The binder covered a largely helical surface of a bacterial Hpt domain-containing protein. This surface combined a glycine-rich stretch, a hydrophobic patch of leucines and a tyrosine, and a charged region of lysines and glutamates, with a short strand alongside.

Target sequence: MSEEKIVVHIDIDLEDLIPGFLDNRQKDIRNLESALQENDFETLRSIGHNLKGVGGGYGFSGITEMGAEIEKGAKASDPESVSDNVKKLSHYLSSVEIIYDEV

Starting antibody Fv: VH: QVQLVQSGAEVKKPGASVKVSCKASGYFFLLSIIHWVRQAPGQGLEWMGTISPANVETNYAQKFQGRVSMTRDTSTSTVYMELSSLRYEDTAVYYCARELPTELGGDEPFHLGALDYWGQGTLVTVSS VL: QSVLTQPASVSGSPGQSITISCTGTSSDVGYMDDVSWYQQHPGKAPKLMIYEASKRLSGVSSRFSGSKSGNTASLTISGLQAEDEADYYCFSPETVFISVFGGGTKLTVL

Computed backbone of the complex, before any changes:
């Protein structure tokens, strides 16, 4: 198994917000997986849209990219594309290592 | 209450550089991406790029790659845009604008490209 | 580089409705979902009116509405008033990290 890490540099003043932010992304993964099982493309689109919007502001541009791909796949009713990107997002979240930088 | 206050007008010679500041107040500076947009006299709006204060990640329009640099100072809640190798056609009003953020501590998404507050603009004149 | 095409000018009389179009070249479904619209009076900074194609910013008159169809977004101003005379710009992501303005539309109220 790969031990690769995805290093994300975040301003230390955000440190108190990041654990909650990441916990919410794990909830998003569970909701995406449930919606995939039901072929609920509107729910997949909505979650993908929210991921696209929230990632960049917290300094996680990778989440924005995968959110955009999930939204795109959901709009196209393409469950394989959505499933692939949900797996990428899940792997990303499990692999991220946050480094808090000083001002 | 939200404000973006920019530095004053500049007159520069061709080949010089200019650094425009944009001081934010009234909101949590780190959670809002800042855009820079310019407008030459009698012309439309031209997007230059973004900076994320959270991690200092920048994205620049291809036209400005190699000439533009965006930075920030969290202690003063200020972003900077520096444009180098100035030309006569760089004469413009330069604006900073913020992306519409969520409330602090919320889990509502940021609205990609929704620029709800703008600075007053900084006129940069390139003249010999 | 992507281009957002707007008409150079539109005009209308007080009380009428007008529509300003913004057409992109993307083939992606929902490309125009993230379009925003800005009003700019002479000498002033732009003001956000509509975001995410159809959402009106709080405090913006309900006379302003946004819509999309295919690769075209539209701004509609009903009950046209003299103060609506301004330049209008659409703005859209070209990628999730790179954005572009339309060329702008001058609205004249006759």
């Amino acid at each position: 198994m790969s031990e690769e890490k995805i290093v994300v540099h975040i301003d230390i003043d955000l440190e108190d917000l990041i654990p909650g932010f990441l916990d919410n992304r794990q909830k998003d993964i569970r909701n995406l997986e449930s919606a995939l099982q039901e072929n609920d493309f509107e729910t997949l689109r909505s979650i993908g849209h929210n991921l696209k919007g929230v990632g960049g502001g917290y300094g996680f541009s990778g989440i924005t990219e995968m959110g955009a791909e999930i939204e795109k796949g959901a709009k196209a009713s393409d469950p394989e594309s959505v499933s692939d990107n949900v797996k990428k997002l899940s792997h990303y979240l499990s692999s991220v290592e946050i480094i808090y930088d000083e001002v | 209450q939200v404000q973006l206050v920019q530095s004053g007008a500049e007159v520069k010679k061709p080949g010089a550089s200019v650094k425009v500041s944009c001081k934010a107040s009234g909101y949590f500076f780190l959670l809002s991406i800042i855009h820079w947009v310019r407008q030459a006299p009698g012309q439309g709006l031209e997007w230059m790029g973004t900076i994320s204060p959270a991690n200092v990640e920048t994205n620049y329009a291809q036209k400005f790659q190699g000439r533009v640099s965006m930075t920030r100072d969290t202690s003063t809640s200020t972003v900077y845009m520096e444009l180098s190798s100035l030309r006569y056609e760089d004469t413009a009003v330069y604006y900073c604008a913020r992306e519409l953020p969520t409330e602090l501590g919320g889990d509502e998404p940021f609205h990609l490209g929704a620029l709800d507050y703008w600075g007053q603009g900084t006129l940069v004149t390139v003249s010999s | 580089q992507s281009v957002l095409t707007q008409p150079a000018s539109v005009s209308g009389s007080p009380g009428q409705s007008i529509t300003i179009s913004c057409t992109g070249t993307s083939s992606d479904v929902g490309y125009m979902d993230d379009v925003s619209w800005y009003q700019q009076h002479p000498g002033k900074a732009p003001k956000l009116m509509i975001y995410e194609a159809s959402k009106r910013l709080s405090g913006v008159s309900s006379r302003f509405s946004g819509s999309k169809s295919g690769n075209t977004a539209s701004l509609t101003i009903s009950g046209l008033q003299a103060e609506d005379e301004a330049d209008y710009y659409c703005f859209s992501p070209e990628t999730v990290f790179i954005s572009v303005f339309g060329g702008g539309t001058k609205l004249t109220v006759l």

Binder residues are marked HC (heavy chain) or LC (light chain), and unmarked residues belong to the target. Numbering is sequential along each chain. Each variant was made from and compared with the best design so far, called the reference. All structures and binding effects were computed estimates that await experimental confirmation.

## Variant 1

HC p.Leu31Thr/p.Phe110Asn replaced a CDR-H1 leucine that packed against Leu14 and Tyr58 and a CDR-H3 phenylalanine that lay over Gly53 and Val54. Predicted binding held steady, and the reference was unchanged. HC Thr31 rested on Gly57, while HC Asn110 formed a backbone-to-backbone hydrogen bond with Gly53. These contacts may have offset the lost hydrophobic packing.

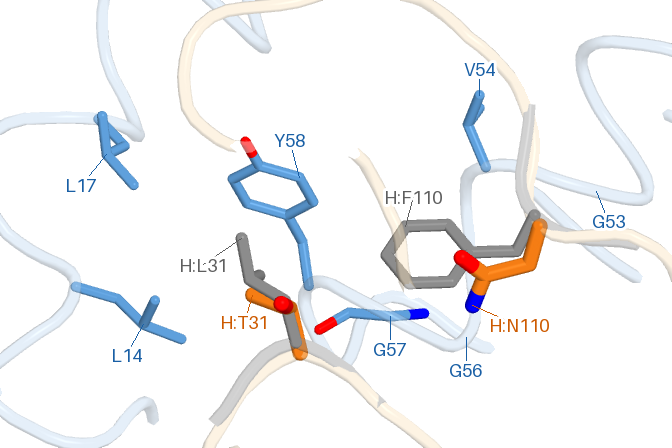
HC p.Leu31Thr/p.Phe110Asn, with old side chains in gray, new ones in orange, and target residues including Leu14, Gly53, Val54 and Tyr58 in blue. Only one of the repeated predictions is pictured each time, with dashes for its possible hydrogen bonds; a bond that most other predictions lack is treated as absent in the text.

## Variant 2

HC p.Asp107Ser removed a CDR-H3 charge that only grazed Asn24 and Arg25. Versus the reference, the variant was predicted to be an equally good binder and was not retained. The serine lay loosely beside Asn24 and Asn50, suggesting that neither side chain contributed much.

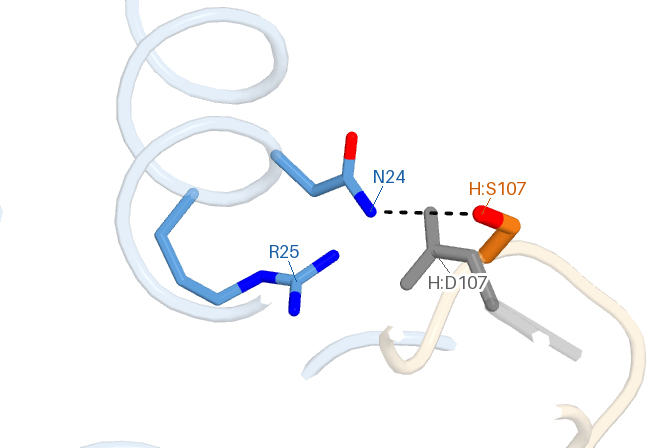
HC p.Asp107Ser beside target Asn24 and Arg25.

## Variant 3

LC p.Asp34Gly/p.Phe97Glu altered two loops. In CDR-L1, LC Asp34 formed a salt bridge with Lys52 while lying near the like-charged Glu71; in CDR-L3, LC Phe97 covered Ser61, Thr64 and Glu65. Set against the reference, the variant was a far weaker predicted binder and was dropped. It could not be placed reliably on the target. Losing the salt bridge and bringing a carboxylate toward Glu65 were both plausible causes.

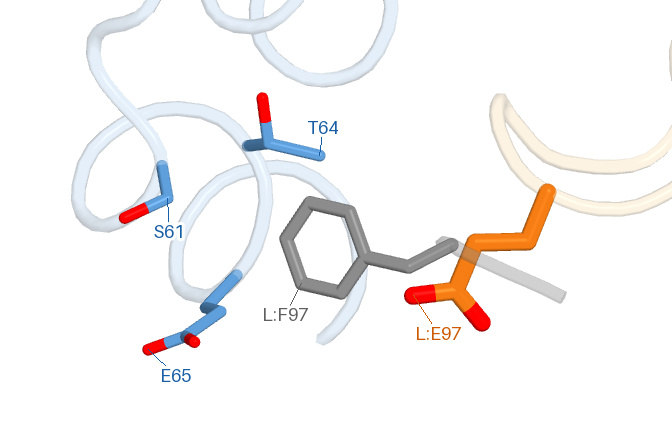
LC p.Phe97Glu with target Ser61, Thr64 and Glu65.

## Variant 4

HC p.Leu31Gly/LC p.Asp28Val removed the side chain resting on Leu14 and Tyr58 and replaced a CDR-L1 aspartate that skimmed Lys72. Computed binding deteriorated, so the reference stood. HC Gly31 scarcely reached Tyr58, and LC Val28 had no stable contact. HC Ile33 gained packing on Gly57, but HC Asn55 lost its hydrogen bond to the Gly59 backbone. Glycine may have left a gap or loosened the loop, although its effect was not isolated.

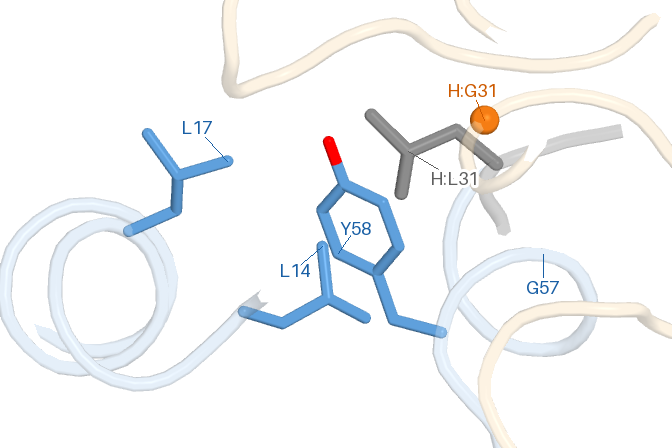
HC p.Leu31Gly with target Leu14, Leu17, Gly57 and Tyr58.

## Variant 5

HC p.Leu104Val/p.Asp107Leu shortened a CDR-H3 leucine that contacted Leu17 and replaced the aspartate near Asn24 and Arg25. The variant was expected to bind as well as the reference and was not kept. HC Val104 had no lasting contact, but HC Leu107 took over Leu17 and hydrogen-bonded to Tyr58 through its own backbone. HC Glu108 engaged Phe21 and Asn24, while HC Leu30 left Asp13. The contacts appeared to be redistributed without net benefit.

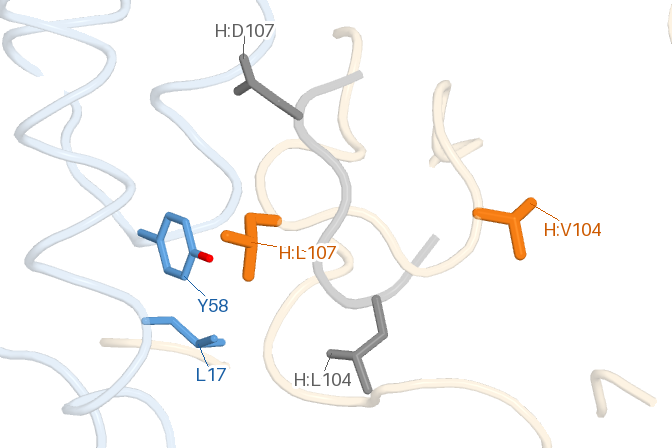
HC p.Leu104Val/p.Asp107Leu near target Leu17 and Tyr58, with the old binder superposed on the new pose.

## Variant 6

HC p.Phe110Met/p.Gly113His replaced the ring over Gly53 and Val54 and a CDR-H3 glycine with no stable target contact. Set against the reference, the variant was a stronger predicted binder, and both mutations were carried forward. HC Met110 spanned His49, Asn50, Gly53 and Val54, whereas HC His113 stayed uninvolved. HC Glu108 gained a salt bridge with Arg25 and HC His111 a backbone-to-backbone hydrogen bond with Gly53, while HC Leu112 left Lys52. The loop may have settled better against the helix, through either mutation or both.

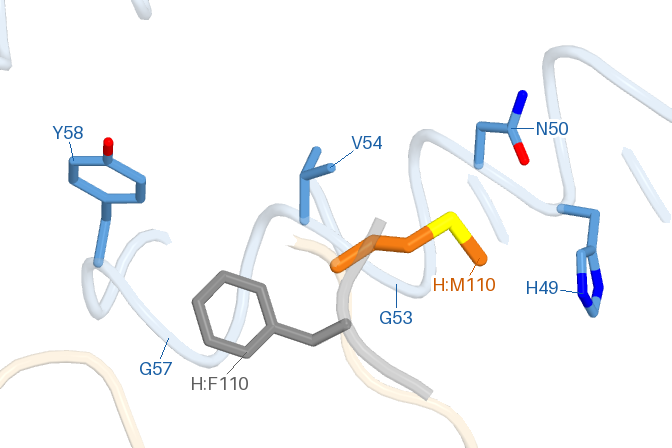
HC p.Phe110Met with target His49, Asn50, Gly53 and Val54.

## Variant 7

HC p.Phe28Asn/p.Leu112Tyr changed a CDR-H1 phenylalanine that leaned on Leu14 and a CDR-H3 leucine that now just brushed His49. Modelled binding deteriorated versus the reference, and the pair was discarded. Neither new residue held a steady contact, although HC Pro109 gained packing on Tyr58. Reduced hydrophobic cover of Leu14 was a likely cost, but the new tyrosine could also have contributed.

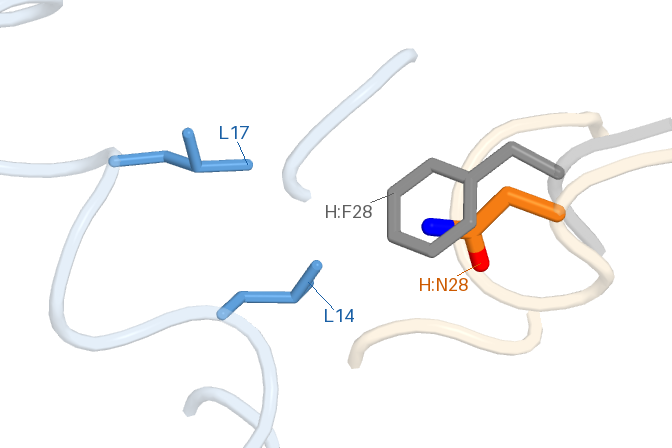
HC p.Phe28Asn beside target Leu14 and Leu17.

## Variant 8

HC p.Ala54Asn/LC p.Asp33Leu affected both chains. HC Ala54, in CDR-H2, packed against Tyr58 and shared a backbone-to-backbone hydrogen bond with Asp11, while LC Asp33, in CDR-L1, formed a salt bridge with Lys75. Versus the reference, the variant was predicted to be much the weaker binder and was rejected. HC Asn54 hydrogen-bonded to the Asp11 and Tyr58 backbones and touched Leu14, but HC Asn55 lost its packing on Gly59. LC Leu33 found no stable partner. The missing charge pair and crowding in CDR-H2 may both have mattered.

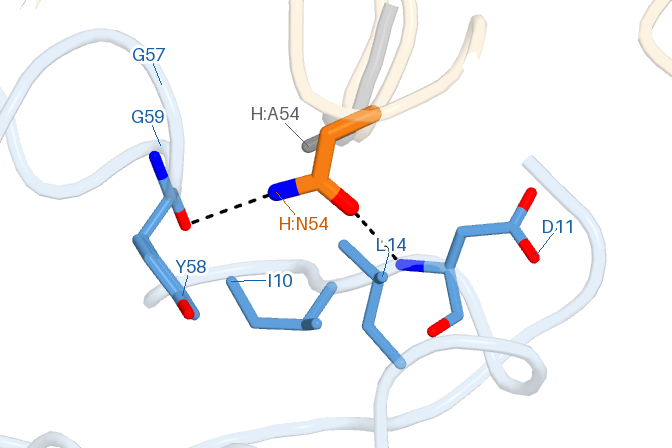
HC p.Ala54Asn with target Asp11, Leu14, Tyr58 and Gly59.

## Variant 9

HC p.Ser52Ala/p.Pro101Asn removed a CDR-H2 hydroxyl that hydrogen-bonded to the Gly56 backbone and replaced a CDR-H3 proline with no persistent target contact. The variant was a stronger computed binder and became the reference. HC Ala52 only grazed Gly56, and HC Asn101 made no stable contact. The contacts did not explain the gain; an indirect effect on loop shape was possible.

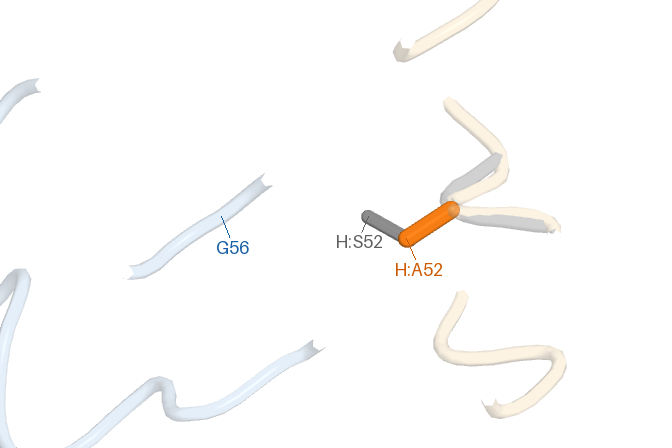
HC p.Ser52Ala beside target Gly56.

## Variant 10

LC p.Asp33Tyr changed only the aspartate paired with Lys75. Predicted binding deteriorated versus the reference, so the aspartate stayed. The tyrosine packed against Lys75 but could not form a salt bridge. This single mutation suggested that the lysine was better served by an opposite charge than by packing, consistent with the leucine in variant 8.

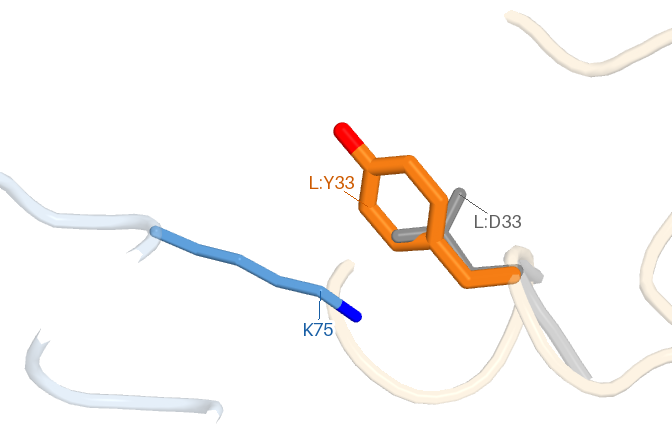
LC p.Asp33Tyr beside target Lys75.

## Variant 11

HC p.Ala54Tyr/LC p.Phe97Lys enlarged the alanine adjoining Asp11 and Tyr58 and replaced the ring covering Ser61, Thr64 and Glu65. Versus the reference, the variant was expected to bind far more weakly and was dropped. HC Tyr54 kept the Asp11 bond, hydrogen-bonded to the Gly56 backbone and packed along Gly56 to Gly59, while LC Lys97 formed a salt bridge with Glu65. Despite further gains elsewhere, packing was lost between HC Ile33 and Gly56, HC Asn55 and Gly59, and LC Val96 and Ala68. The new interactions apparently could not compensate for the missing ring, the disturbed neighbours, or both.

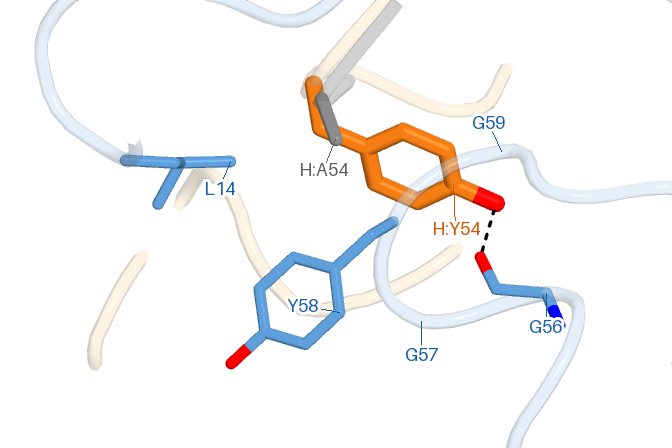
HC p.Ala54Tyr with target Leu14 and Gly56 to Gly59.

## Variant 12

HC p.Pro109Leu replaced a CDR-H3 proline in marginal contact with Gly53 and Val54. Set against the reference, the variant was a stronger predicted binder and was adopted. The HC Leu109 backbone hydrogen-bonded to Tyr58, while HC Asp107 gave up the Tyr58 bond and Leu17 packing that it had by then acquired. HC Ile33 shifted from Gly56 to Gly57. Proline restricts the backbone and lacks an amide hydrogen, so replacing it may have allowed a better-placed bond to Tyr58.

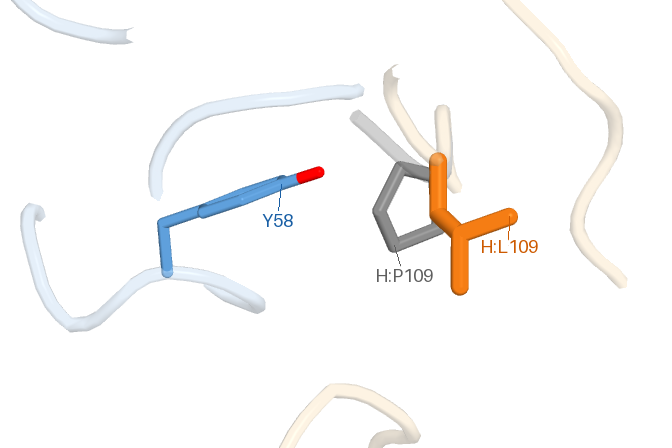
HC p.Pro109Leu beside target Tyr58.

## Variant 13

HC p.Met110Gln put a polar side chain of similar length where methionine contacted His49, Asn50, Gly53 and Val54. Computed binding held steady, and the reference kept methionine. The glutamine packed against Gly53 and hydrogen-bonded to Asn50, which probably made up for its narrower packing.

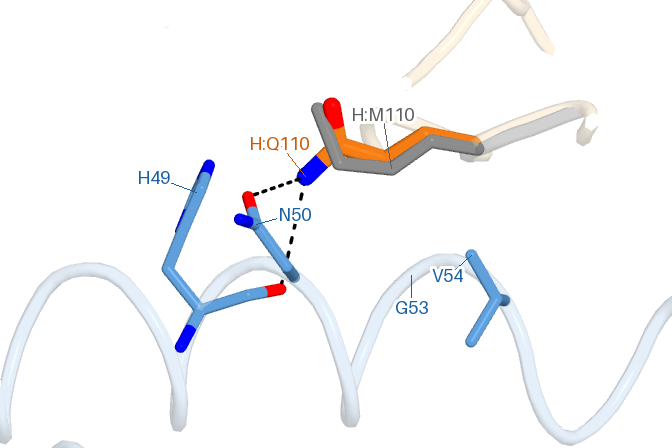
HC p.Met110Gln with target His49, Asn50, Gly53 and Val54.

## Variant 14

HC p.Leu30Tyr/LC p.Gly30Asp changed a CDR-H1 leucine lying against Asp11 and Leu14 and a CDR-L1 glycine that skimmed Lys75. Versus the reference, the variant was predicted to be by far the weaker binder and was discarded. HC Tyr30 added packing and a hydrogen bond with Asp13, while LC Asp30 only brushed Lys72 and Lys75. HC Leu31 lost Leu14, HC Leu109 lost its Tyr58 bond, and HC Ile33 returned to Gly56. Either larger side chain may have displaced the binder from its previous fit.

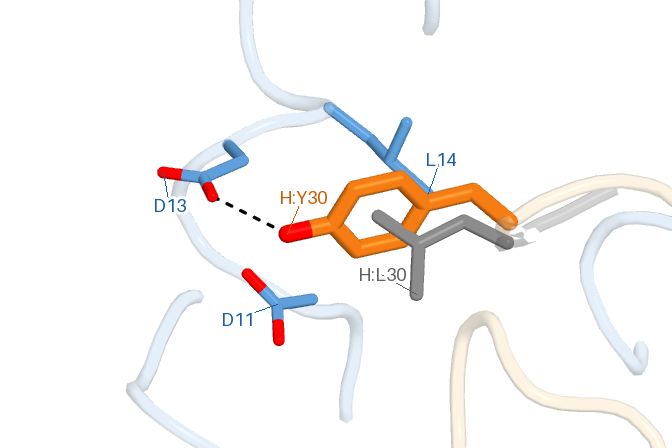
HC p.Leu30Tyr with target Asp11, Asp13 and Leu14.

## Variant 15

HC p.Ala54Leu/p.His111Asp replaced the alanine next to Asp11 and Tyr58 and the CDR-H3 histidine whose backbone bonded to Gly53. The variant was a far weaker modelled binder than the reference and was not retained. HC Asp111 preserved the Gly53 bond. HC Leu54 packed against Asp11, Leu14 and Tyr58 but lost its backbone hydrogen bond. HC Ile33 and HC Asn55 lost packing on Gly57 and Gly59, respectively, although HC Glu108 reached Phe21. Crowding in CDR-H2 was again plausible, as was a cost from the added charge.

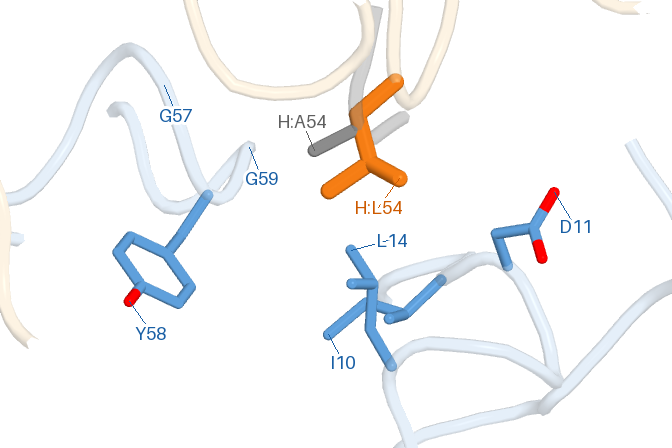
HC p.Ala54Leu with target Asp11, Leu14, Tyr58 and Gly59.

## Variant 16

HC p.Leu31Val shortened the side chain on Leu14 and Tyr58. Predicted binding held steady versus the reference, which remained in place. The valine kept both partners and added Gly57, while HC Phe28 reached Leu17, HC Leu30 reached Asp13 and HC Leu104 reached Val54. As with threonine in variant 1, a smaller branched residue seemed sufficient, and the extra contacts brought no evident advantage.

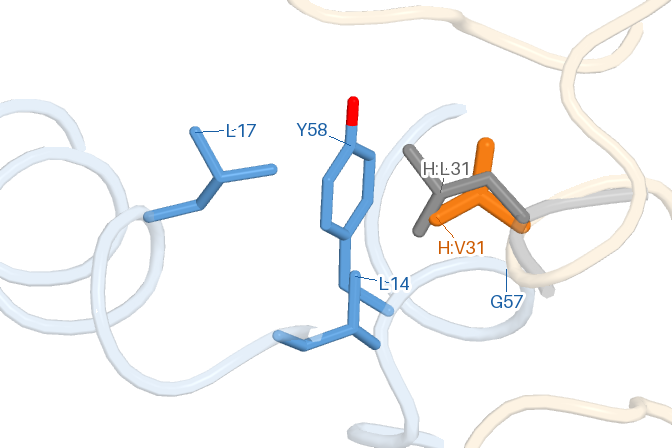
HC p.Leu31Val with target Leu14, Leu17, Gly57 and Tyr58.

## Variant 17

HC p.Leu31Phe/LC p.Phe97Ile enlarged the same leucine on Leu14 and Tyr58 and exchanged the ring over Ser61, Thr64 and Glu65 for a branched side chain. Versus the reference, the variant was expected to be a much weaker binder and was rejected. HC Phe31 extended its packing to Leu17, but LC Ile97 had no stable contact. LC Val96 lost Lys52 and Ala68, and HC Leu109 lost its Tyr58 bond. Hydrophobicity alone may not have replaced the light-chain ring, though the added heavy-chain bulk could also have disturbed the fit.

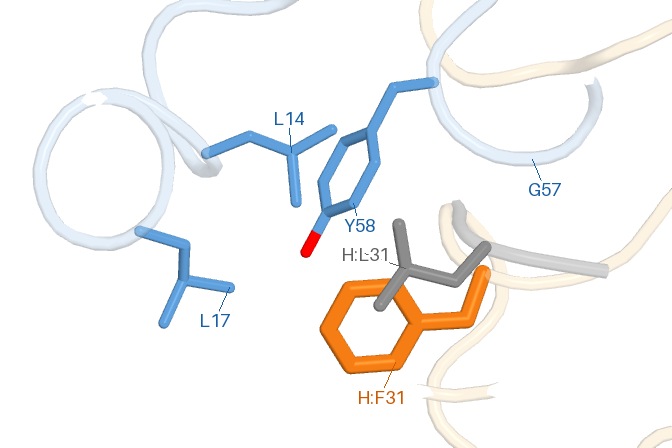
HC p.Leu31Phe with target Leu14, Leu17, Gly57 and Tyr58.

## Final design and interface preferences

The best design was variant 12, which carried HC p.Ser52Ala/p.Pro101Asn/p.Pro109Leu/p.Phe110Met/p.Gly113His and an unchanged light chain. It was predicted to bind far better than the starting Fv, with a confidently modelled interface.

Final sequence: VH: QVQLVQSGAEVKKPGASVKVSCKASGYFFLLSIIHWVRQAPGQGLEWMGTIAPANVETNYAQKFQGRVSMTRDTSTSTVYMELSSLRYEDTAVYYCARELNTELGGDELMHLHALDYWGQGTLVTVSS VL: QSVLTQPASVSGSPGQSITISCTGTSSDVGYMDDVSWYQQHPGKAPKLMIYEASKRLSGVSSRFSGSKSGNTASLTISGLQAEDEADYYCFSPETVFISVFGGGTKLTVL

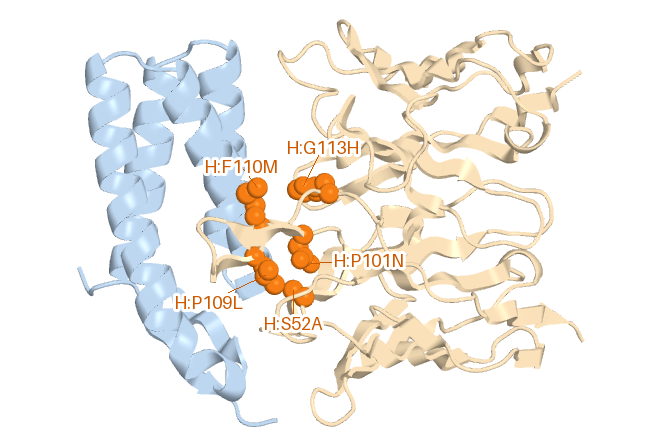
The final complex, with the target in pale blue, the binder in pale orange and side chains that differ from the start as orange spheres.

The predictions favored a CDR-H3 whose backbone could hydrogen-bond to the target, through HC Leu109 to Tyr58 and HC His111 to Gly53, with HC Glu108 paired with Arg25. Leucine was preferred to proline at HC position 109, and either methionine or glutamine suited HC position 110. Around Leu14, they favored hydrophobic cover from HC Phe28, HC Leu30 and a medium-sized leucine or valine at HC position 31.

On the light chain, the predictions favored aspartates facing the target lysines, most clearly LC Asp33 at Lys75 and more tentatively LC Asp34 at Lys52. They also favored the aromatic LC Phe97 over Ser61, Thor64 and Glu65, along with the small HC Ala54 beside Asp11 and Tyr58. Every variant that altered either of these two residues fared far worse, although each carried a second mutation. The changes to avoid were therefore added bulk at HC position 54, loss of the light-chain ring or salt bridges, and new local contacts gained at the expense of neighbouring packing along the glycine-rich stretch.